The binder covers a sheet of strands and an adjoining, largely hydrophobic helical patch on the pyridoxamine 5'-phosphate oxidase putative domain-containing protein from the Telluria group. It is a 67-residue minibinder that meets this surface mainly with its second and third helices. All structures and binding effects here are computed, and only experiments could confirm them.

Target: MSAPTLDPGQIAFMRSGVSISVASCDRNGMPQLVRAIGCRVSDDGRRVTVFVPEKKSQAVQRDIFATGAIAVAFTQPSTHRTMQLKSRDARVSALQPDDVQLVEAYRDAFVAEVGAIGFREAMVRTLLSCLPEELVALSFCPSEAYSQTPGPNAGKKLEAGE

Starting design: MDFIEELLNSGEFKDESKEIKKVLYEEFKEFFTLLEKKFGISSKKTKEIFKDELKNYKNAILAVKRF

Mutations are always in the binder. Each mutant is compared with the parent sequence, the best design up to that point.

## E53P/N59R/A63I

E53P/N59R/A63I ranks lower than the starting design. In the parent, helix 3 residue E53 bonds to target S19 and R35, while N59 and A63 make backbone hydrogen bonds with target Q84 and K86. The mutant cannot be placed reliably. Proline may disrupt the helix, but its effect is not isolated.

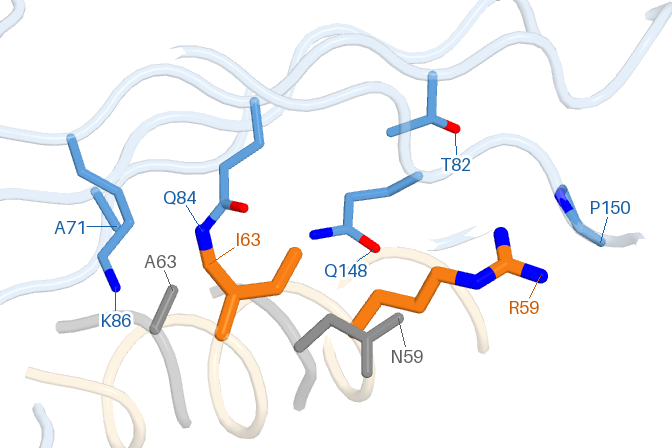
A63I and N59R near target Q84 and K86, with old side chains gray, new ones orange and target residues blue. Only one of the repeated predictions is pictured each time, with dashes for its possible hydrogen bonds; the text follows the consensus of the predictions, so the two can differ.

## I49F/E53N/Y57L

The ranking holds roughly level with I49F/E53N/Y57L, so the parent stays. Along helix 3, F49 adds target P77, F110 and V114 to isoleucine's partners, I117 and F119. N53 trades the salt bridge with target R35 for a hydrogen bond and loses S19, while L57 loses target V34. Gains and losses may cancel.

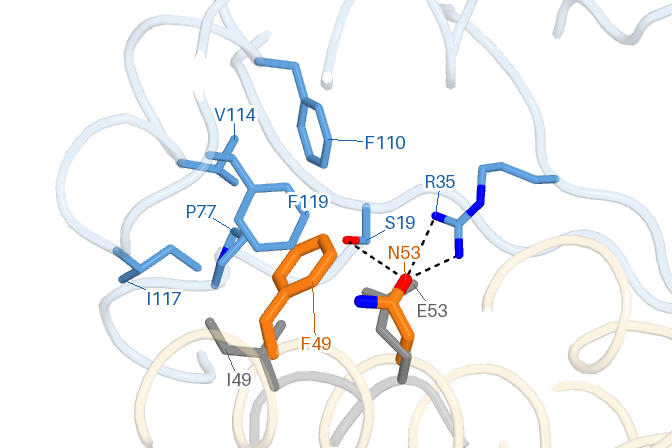
I49F and E53N with target S19, R35, P77, F110 and F119.

## F39H

F39H leaves the modelled interface about as good as before and is not kept. At the end of helix 2, phenylalanine lies against target A122 and M123. The smaller, more polar histidine retains only M123, at no evident cost.

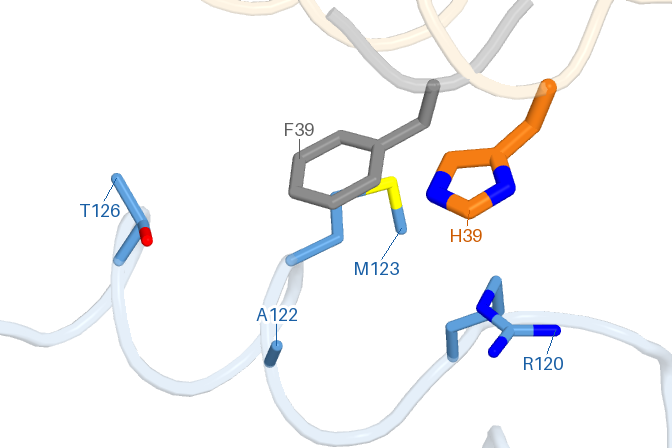
F39H beside target A122, M123 and T126.

## E19N/K45E/R66K

By the score, E19N/K45E/R66K is on a par with the parent, which remains. Position 19 in helix 2 lets go of target M30 and P31. In helix 3, position 45 leaves target I117, position 66 only grazes K86, and binder N59 loses its bond to Q84. These contacts appear to contribute little.

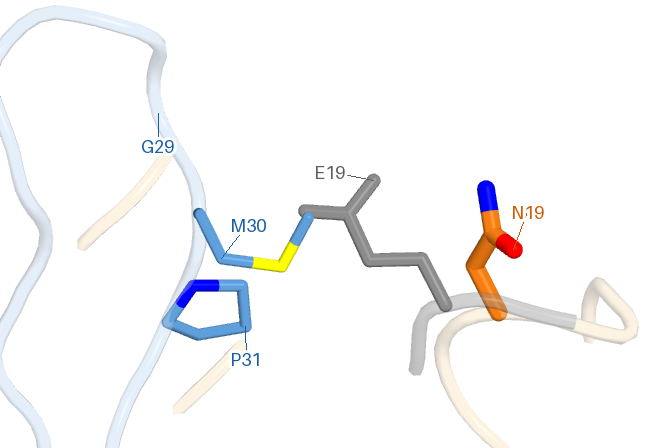
E19N near target G29, M30 and P31.

## K45M/V64E

K45M/V64E is less likely to bind, by the model, and yields no dependable complex. The parent's K45 touches target I117, and its V64 nestles among target A23, S24, C25, A69, I70 and A71. Burying a charge in that mostly nonpolar pocket is the likelier problem, though the mutations are not separated.

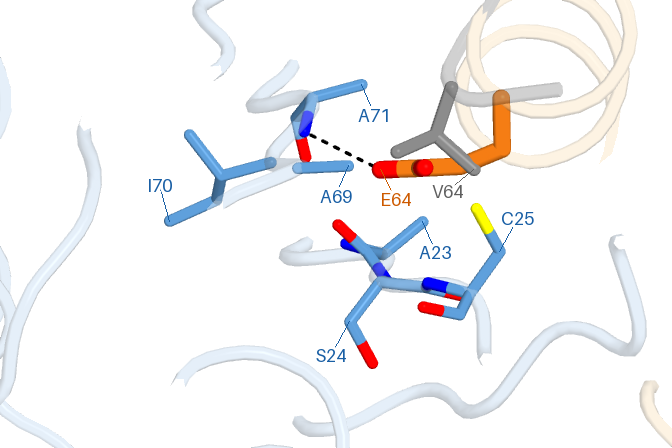
V64E among target A23, C25, A69 and A71.

## E53S

E53S ranks about the same, and the parent is retained. Serine loses glutamate's hydrogen bond to target S19 and its salt bridge with R35, which it now just brushes. This polar pairing seems dispensable here.

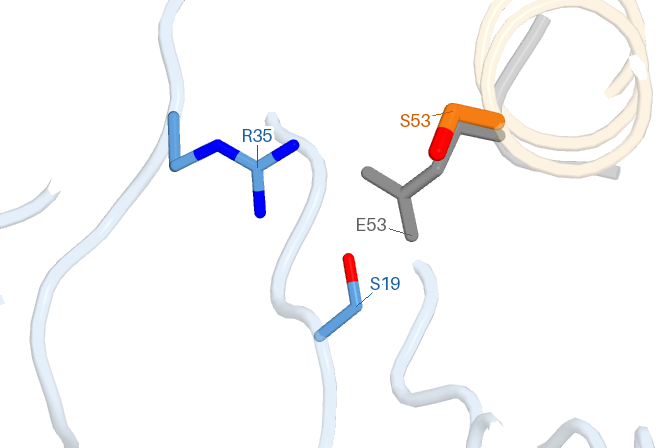
E53S facing target S19 and R35.

## E19D

With E19D, predicted binding is essentially unchanged, so the parent stands. The shorter acid keeps target M30 but misses P31, while binder F39 picks up R120. Position 19 again looks tolerant.

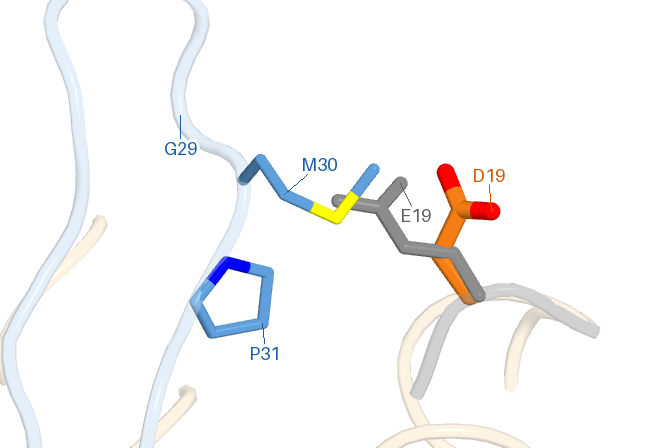
E19D alongside target M30 and P31.

## I49F

I49F alone is expected to be a much stronger binder and becomes the parent sequence. Isoleucine reaches target I117 and F119, whereas the ring also reaches P77 and F110. Filling this hydrophobic recess probably explains the gain, which comes despite binder N59 losing its bond to Q84. In the earlier triple mutant, E53N, Y57L or both presumably masked the benefit.

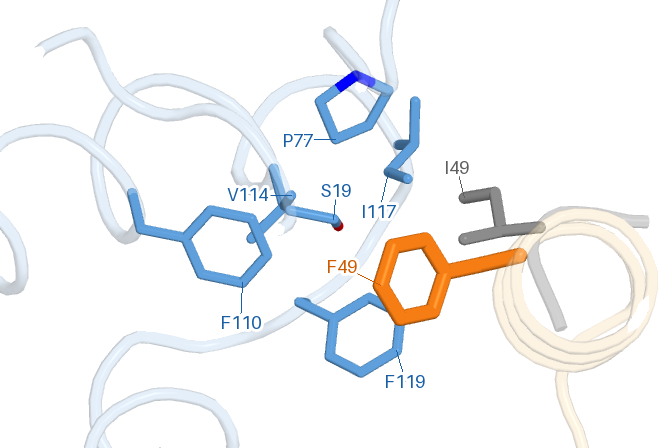
I49F amid target P77, F110, I117 and F119.

## V23W/K65H/R66E

The modelled interface deteriorates sharply with V23W/K65H/R66E. In the parent, V23 of helix 2 rests on target P31, Q32 and L33, K65 bonds to the G29 backbone, and R66 skims K86. The mutant's position is too uncertain to give contacts. Tryptophan may be too bulky against the strand, but either other mutation could contribute.

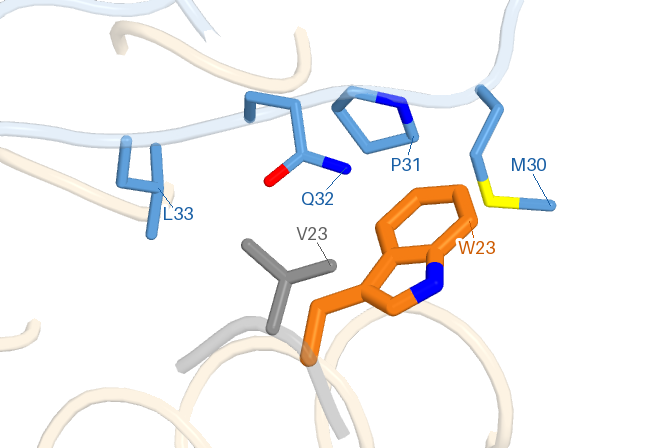
V23W next to target P31, Q32 and L33.

## Y57L

Y57L is inferior by the score and is dropped. Both side chains touch target S21 and L33, and binder N59 and A63 even gain contacts, so the contacts do not explain the decline. A broad ring may cover the sheet better than leucine, which would also fit Y57L offsetting I49F earlier.

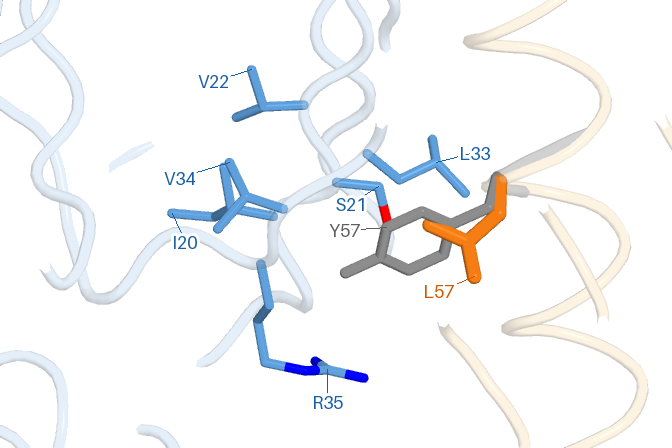
Y57L over target S21, L33 and V34.

## L34V

L34V makes no real difference to the ranking and is not adopted. The shorter helix 2 side chain loses target T126. Binder F39 takes up that contact, and Y57 gains target V34 and the R35 backbone, perhaps compensating.

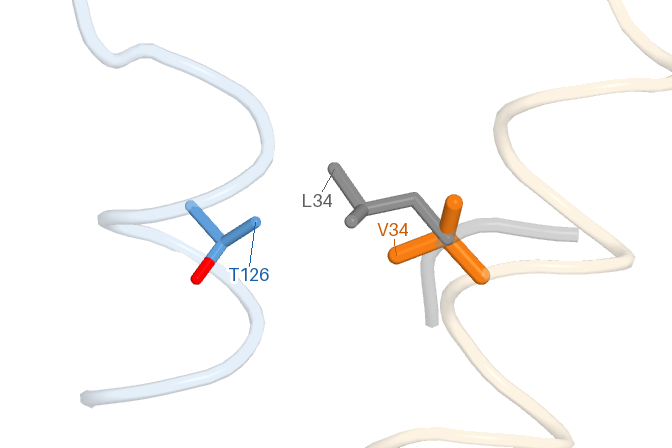
L34V opposite target T126.

## F31Y/D52M

The modelled interface improves with F31Y/D52M, which is carried forward. In helix 2, Y31 keeps target L127 and adds a hydrogen bond to R35, as its hydroxyl allows. In helix 3, methionine replaces aspartate's hydrogen bond to target H80 with packing against T75, P77 and H80. Binder F39 and Y57 also gain contacts. Either mutation could account for the improvement.

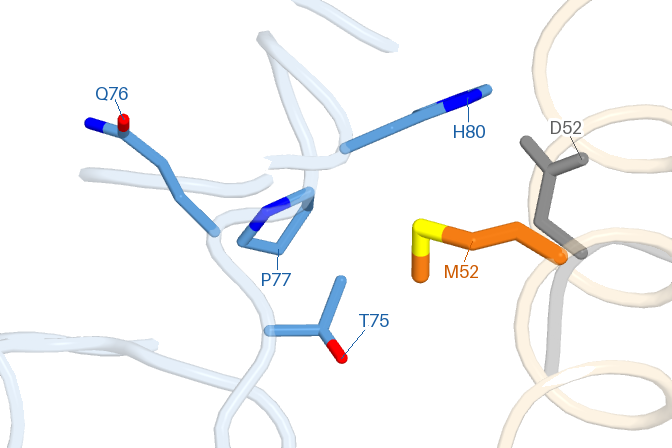
D52M by target T75, P77 and H80.

## F39H/V64I

F39H/V64I is expected to be a weaker binder, so the parent stays. H39 keeps target A122 and M123 and hydrogen-bonds to T126. I64 touches the same pocket residues as valine, while binder Y31 loses its bond to R35. Since F39H alone was neutral in an earlier parent, crowding by isoleucine is a plausible cause.

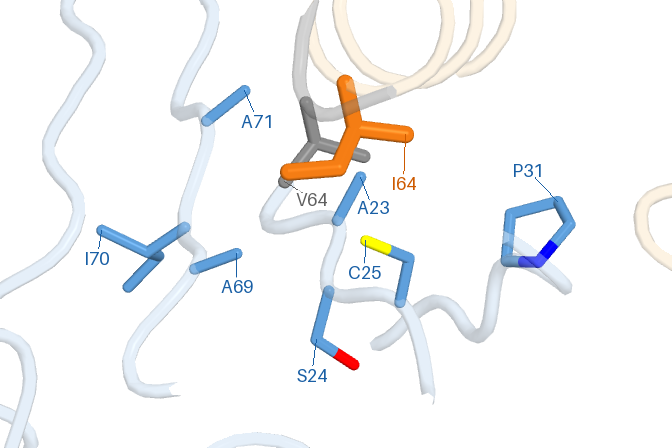
V64I among target A23, C25, A69 and A71.

## A63E/K65F/F67Y

A63E/K65F/F67Y ranks far lower. At the binder's C-terminal end, E63 swaps a backbone bond to target K86 for a salt bridge and touches Q84 and Y146. F65 settles against target C25, G29 and P31, while Y67 loses S87 but bonds to S143. Binder Y31 loses its R35 bond. With so much gained, the contacts offer no clear reason for the fall.

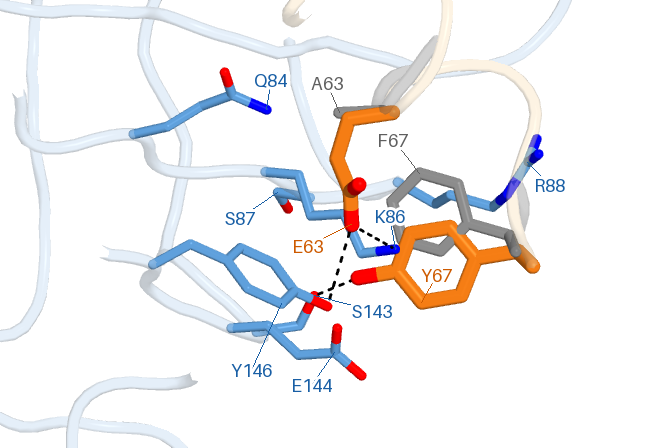
F67Y and A63E near target Q84, K86, R88, S143 and Y146.

## F49I/V64F

By the model, F49I/V64F is far less likely to bind. Back as isoleucine, position 49 keeps target F119 but loses P77, F110 and I117, undoing a mutation that helped greatly on its own. F64 meets the same target residues as valine. Its bulk may add strain, but the reversion could explain much of the loss.

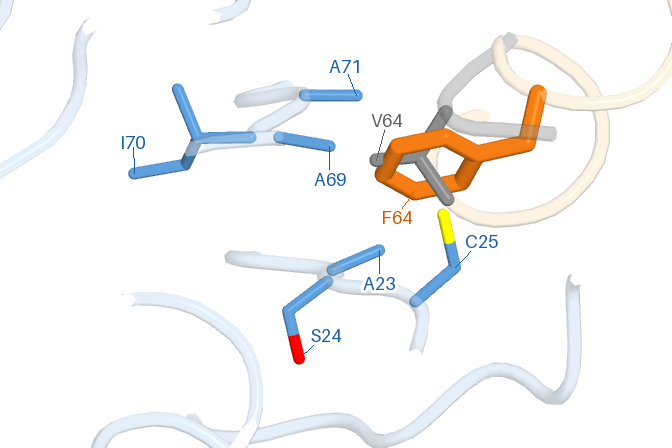
V64F against target A23, C25, A69 and A71.

## Y31F/N56Y/A63D

Y31F/N56Y/A63D is markedly inferior by the score. F31 retains target L127 but loses R35. In helix 3, Y56 hydrogen-bonds to target H80 instead of T75, and D63 adds a salt bridge with K86. Binder F49 slips off P77, and T46 off F119. The larger side chains may displace helix 3, though no single mutation can be blamed.

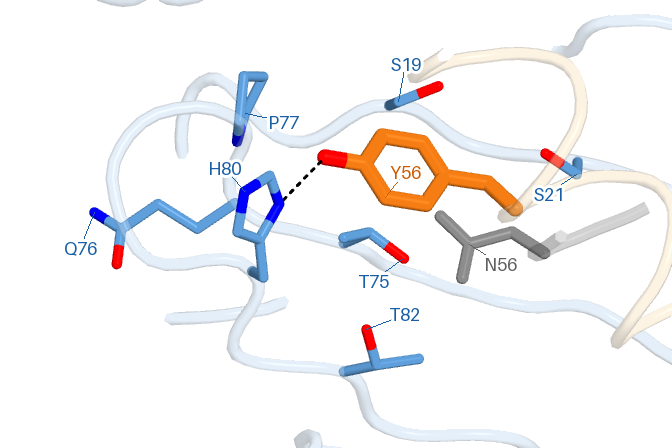
N56Y near target S19, T75 and H80.

## F39H/T46D/F67M

F39H/T46D/F67M ranks higher and becomes the parent sequence. H39 keeps phenylalanine's packing and adds hydrogen bonds with target R120, A122 and T126. D46, early in helix 3, exchanges target F119 for M123 and a salt bridge with R120. The terminal M67 still lies along target K86, S87 and R88, adding a backbone bond to R88.

Elsewhere, binder G40 bonds to R120 and E27 pairs with target K56, while Y31 loses its R35 bond and F49 leaves P77. The polar network around R120 may drive the gain, but F39H was neutral alone earlier and the other mutations are never isolated.

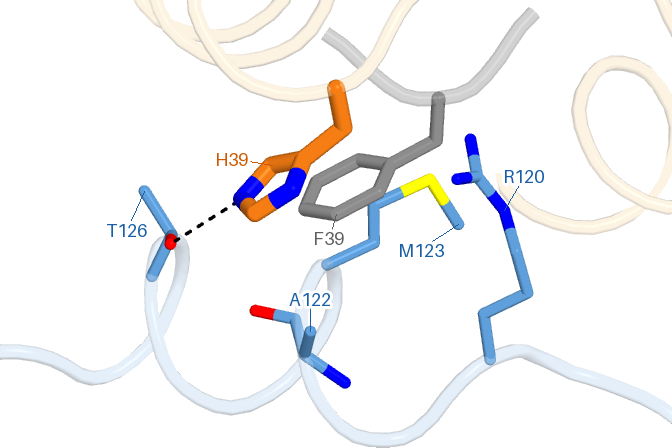
F39H with target R120, A122, M123 and T126.

## Y31T/I61A

Y31T/I61A is expected to bind about as well as the parent, which stays. T31 hydrogen-bonds to target K56 in place of tyrosine's packing against K56 and L127, and binder E30 loses its salt bridge there. In helix 3, A61 still reaches target P31 and L33. Neither position seems to need a large side chain in this background.

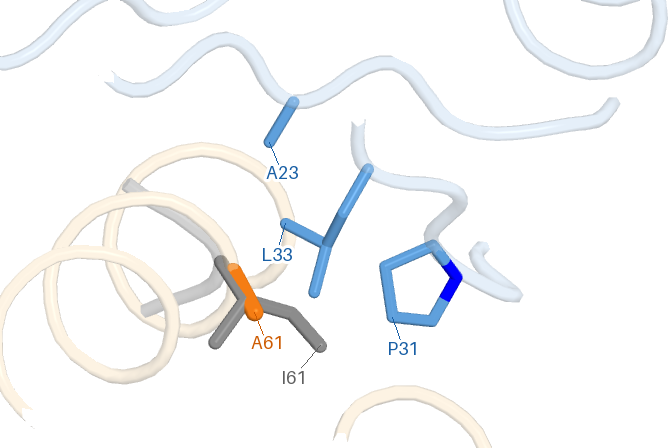
I61A beside target A23, P31 and L33.

## N56T

The ranking scarcely moves with N56T, and the mutation is not kept. Asparagine hydrogen-bonds to target S21, T75 and the backbones of S19 and A73. Threonine retains only the T75 bond but sits against S19, A73 and T75, suggesting that a compact polar residue suffices.

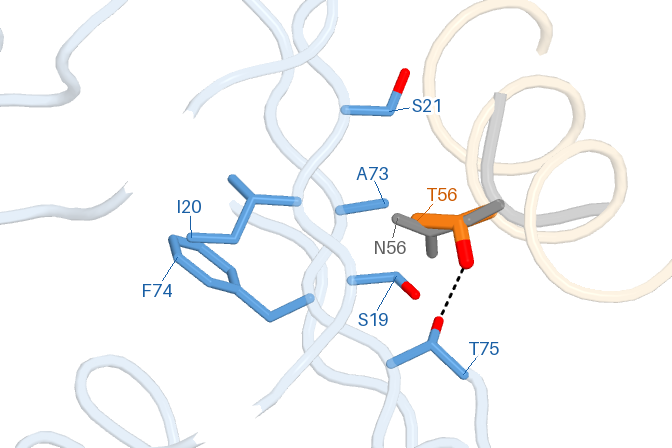
N56T near target S19, S21, A73 and T75.

## The resulting design

The best design overall carries F31Y/F39H/T46D/I49F/D52M/F67M. It ranks far higher than the start, and its interface is predicted with confidence.

Final sequence: MDFIEELLNSGEFKDESKEIKKVLYEEFKEYFTLLEKKHGISSKKDKEFFKMELKNYKNAILAVKRM

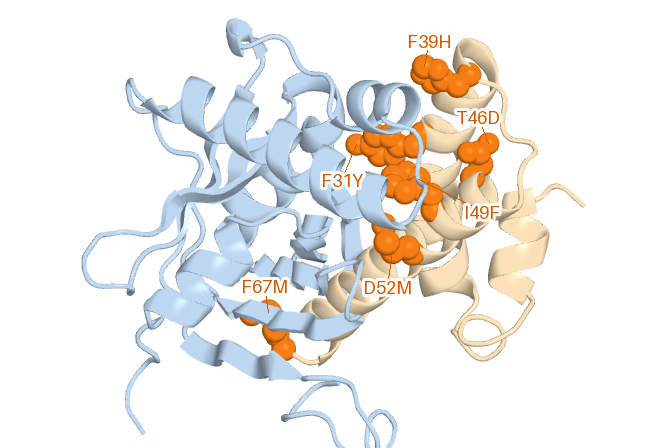
The whole final complex, with the target pale blue, the binder pale orange and side chains that differ from the start as orange spheres.

## What the target wants

The predictions most clearly favor an aromatic ring at binder position 49, which ends up among target F110, F119, M123, V124 and L127. They also prefer tyrosine to leucine at 57, over target S21, L33 and R35. Both preferences rest on single mutations.

Support for the rest comes mainly from combined mutations. The predictions favor valine at 64 in the pocket by target A23, C25 and A71, and a compact polar residue at 56 near T75. Histidine at 39 and aspartate at 46 appear to suit the region around target R120 and T126. Methionines at 52 and 67, by target P77 and R88, also arrive in improved mutants. Binder positions 19, 31, 34 and 61 tolerate smaller residues, as does 53 with serine.

The substitutions to avoid, each seen only in lower-ranking combinations, include larger or charged residues at 64, replacements for A63, tryptophan at 23, proline at 53 and tyrosine at 56. Added contacts alone do not ensure better predicted binding: both mutants with a new salt bridge to target K86 rank far lower.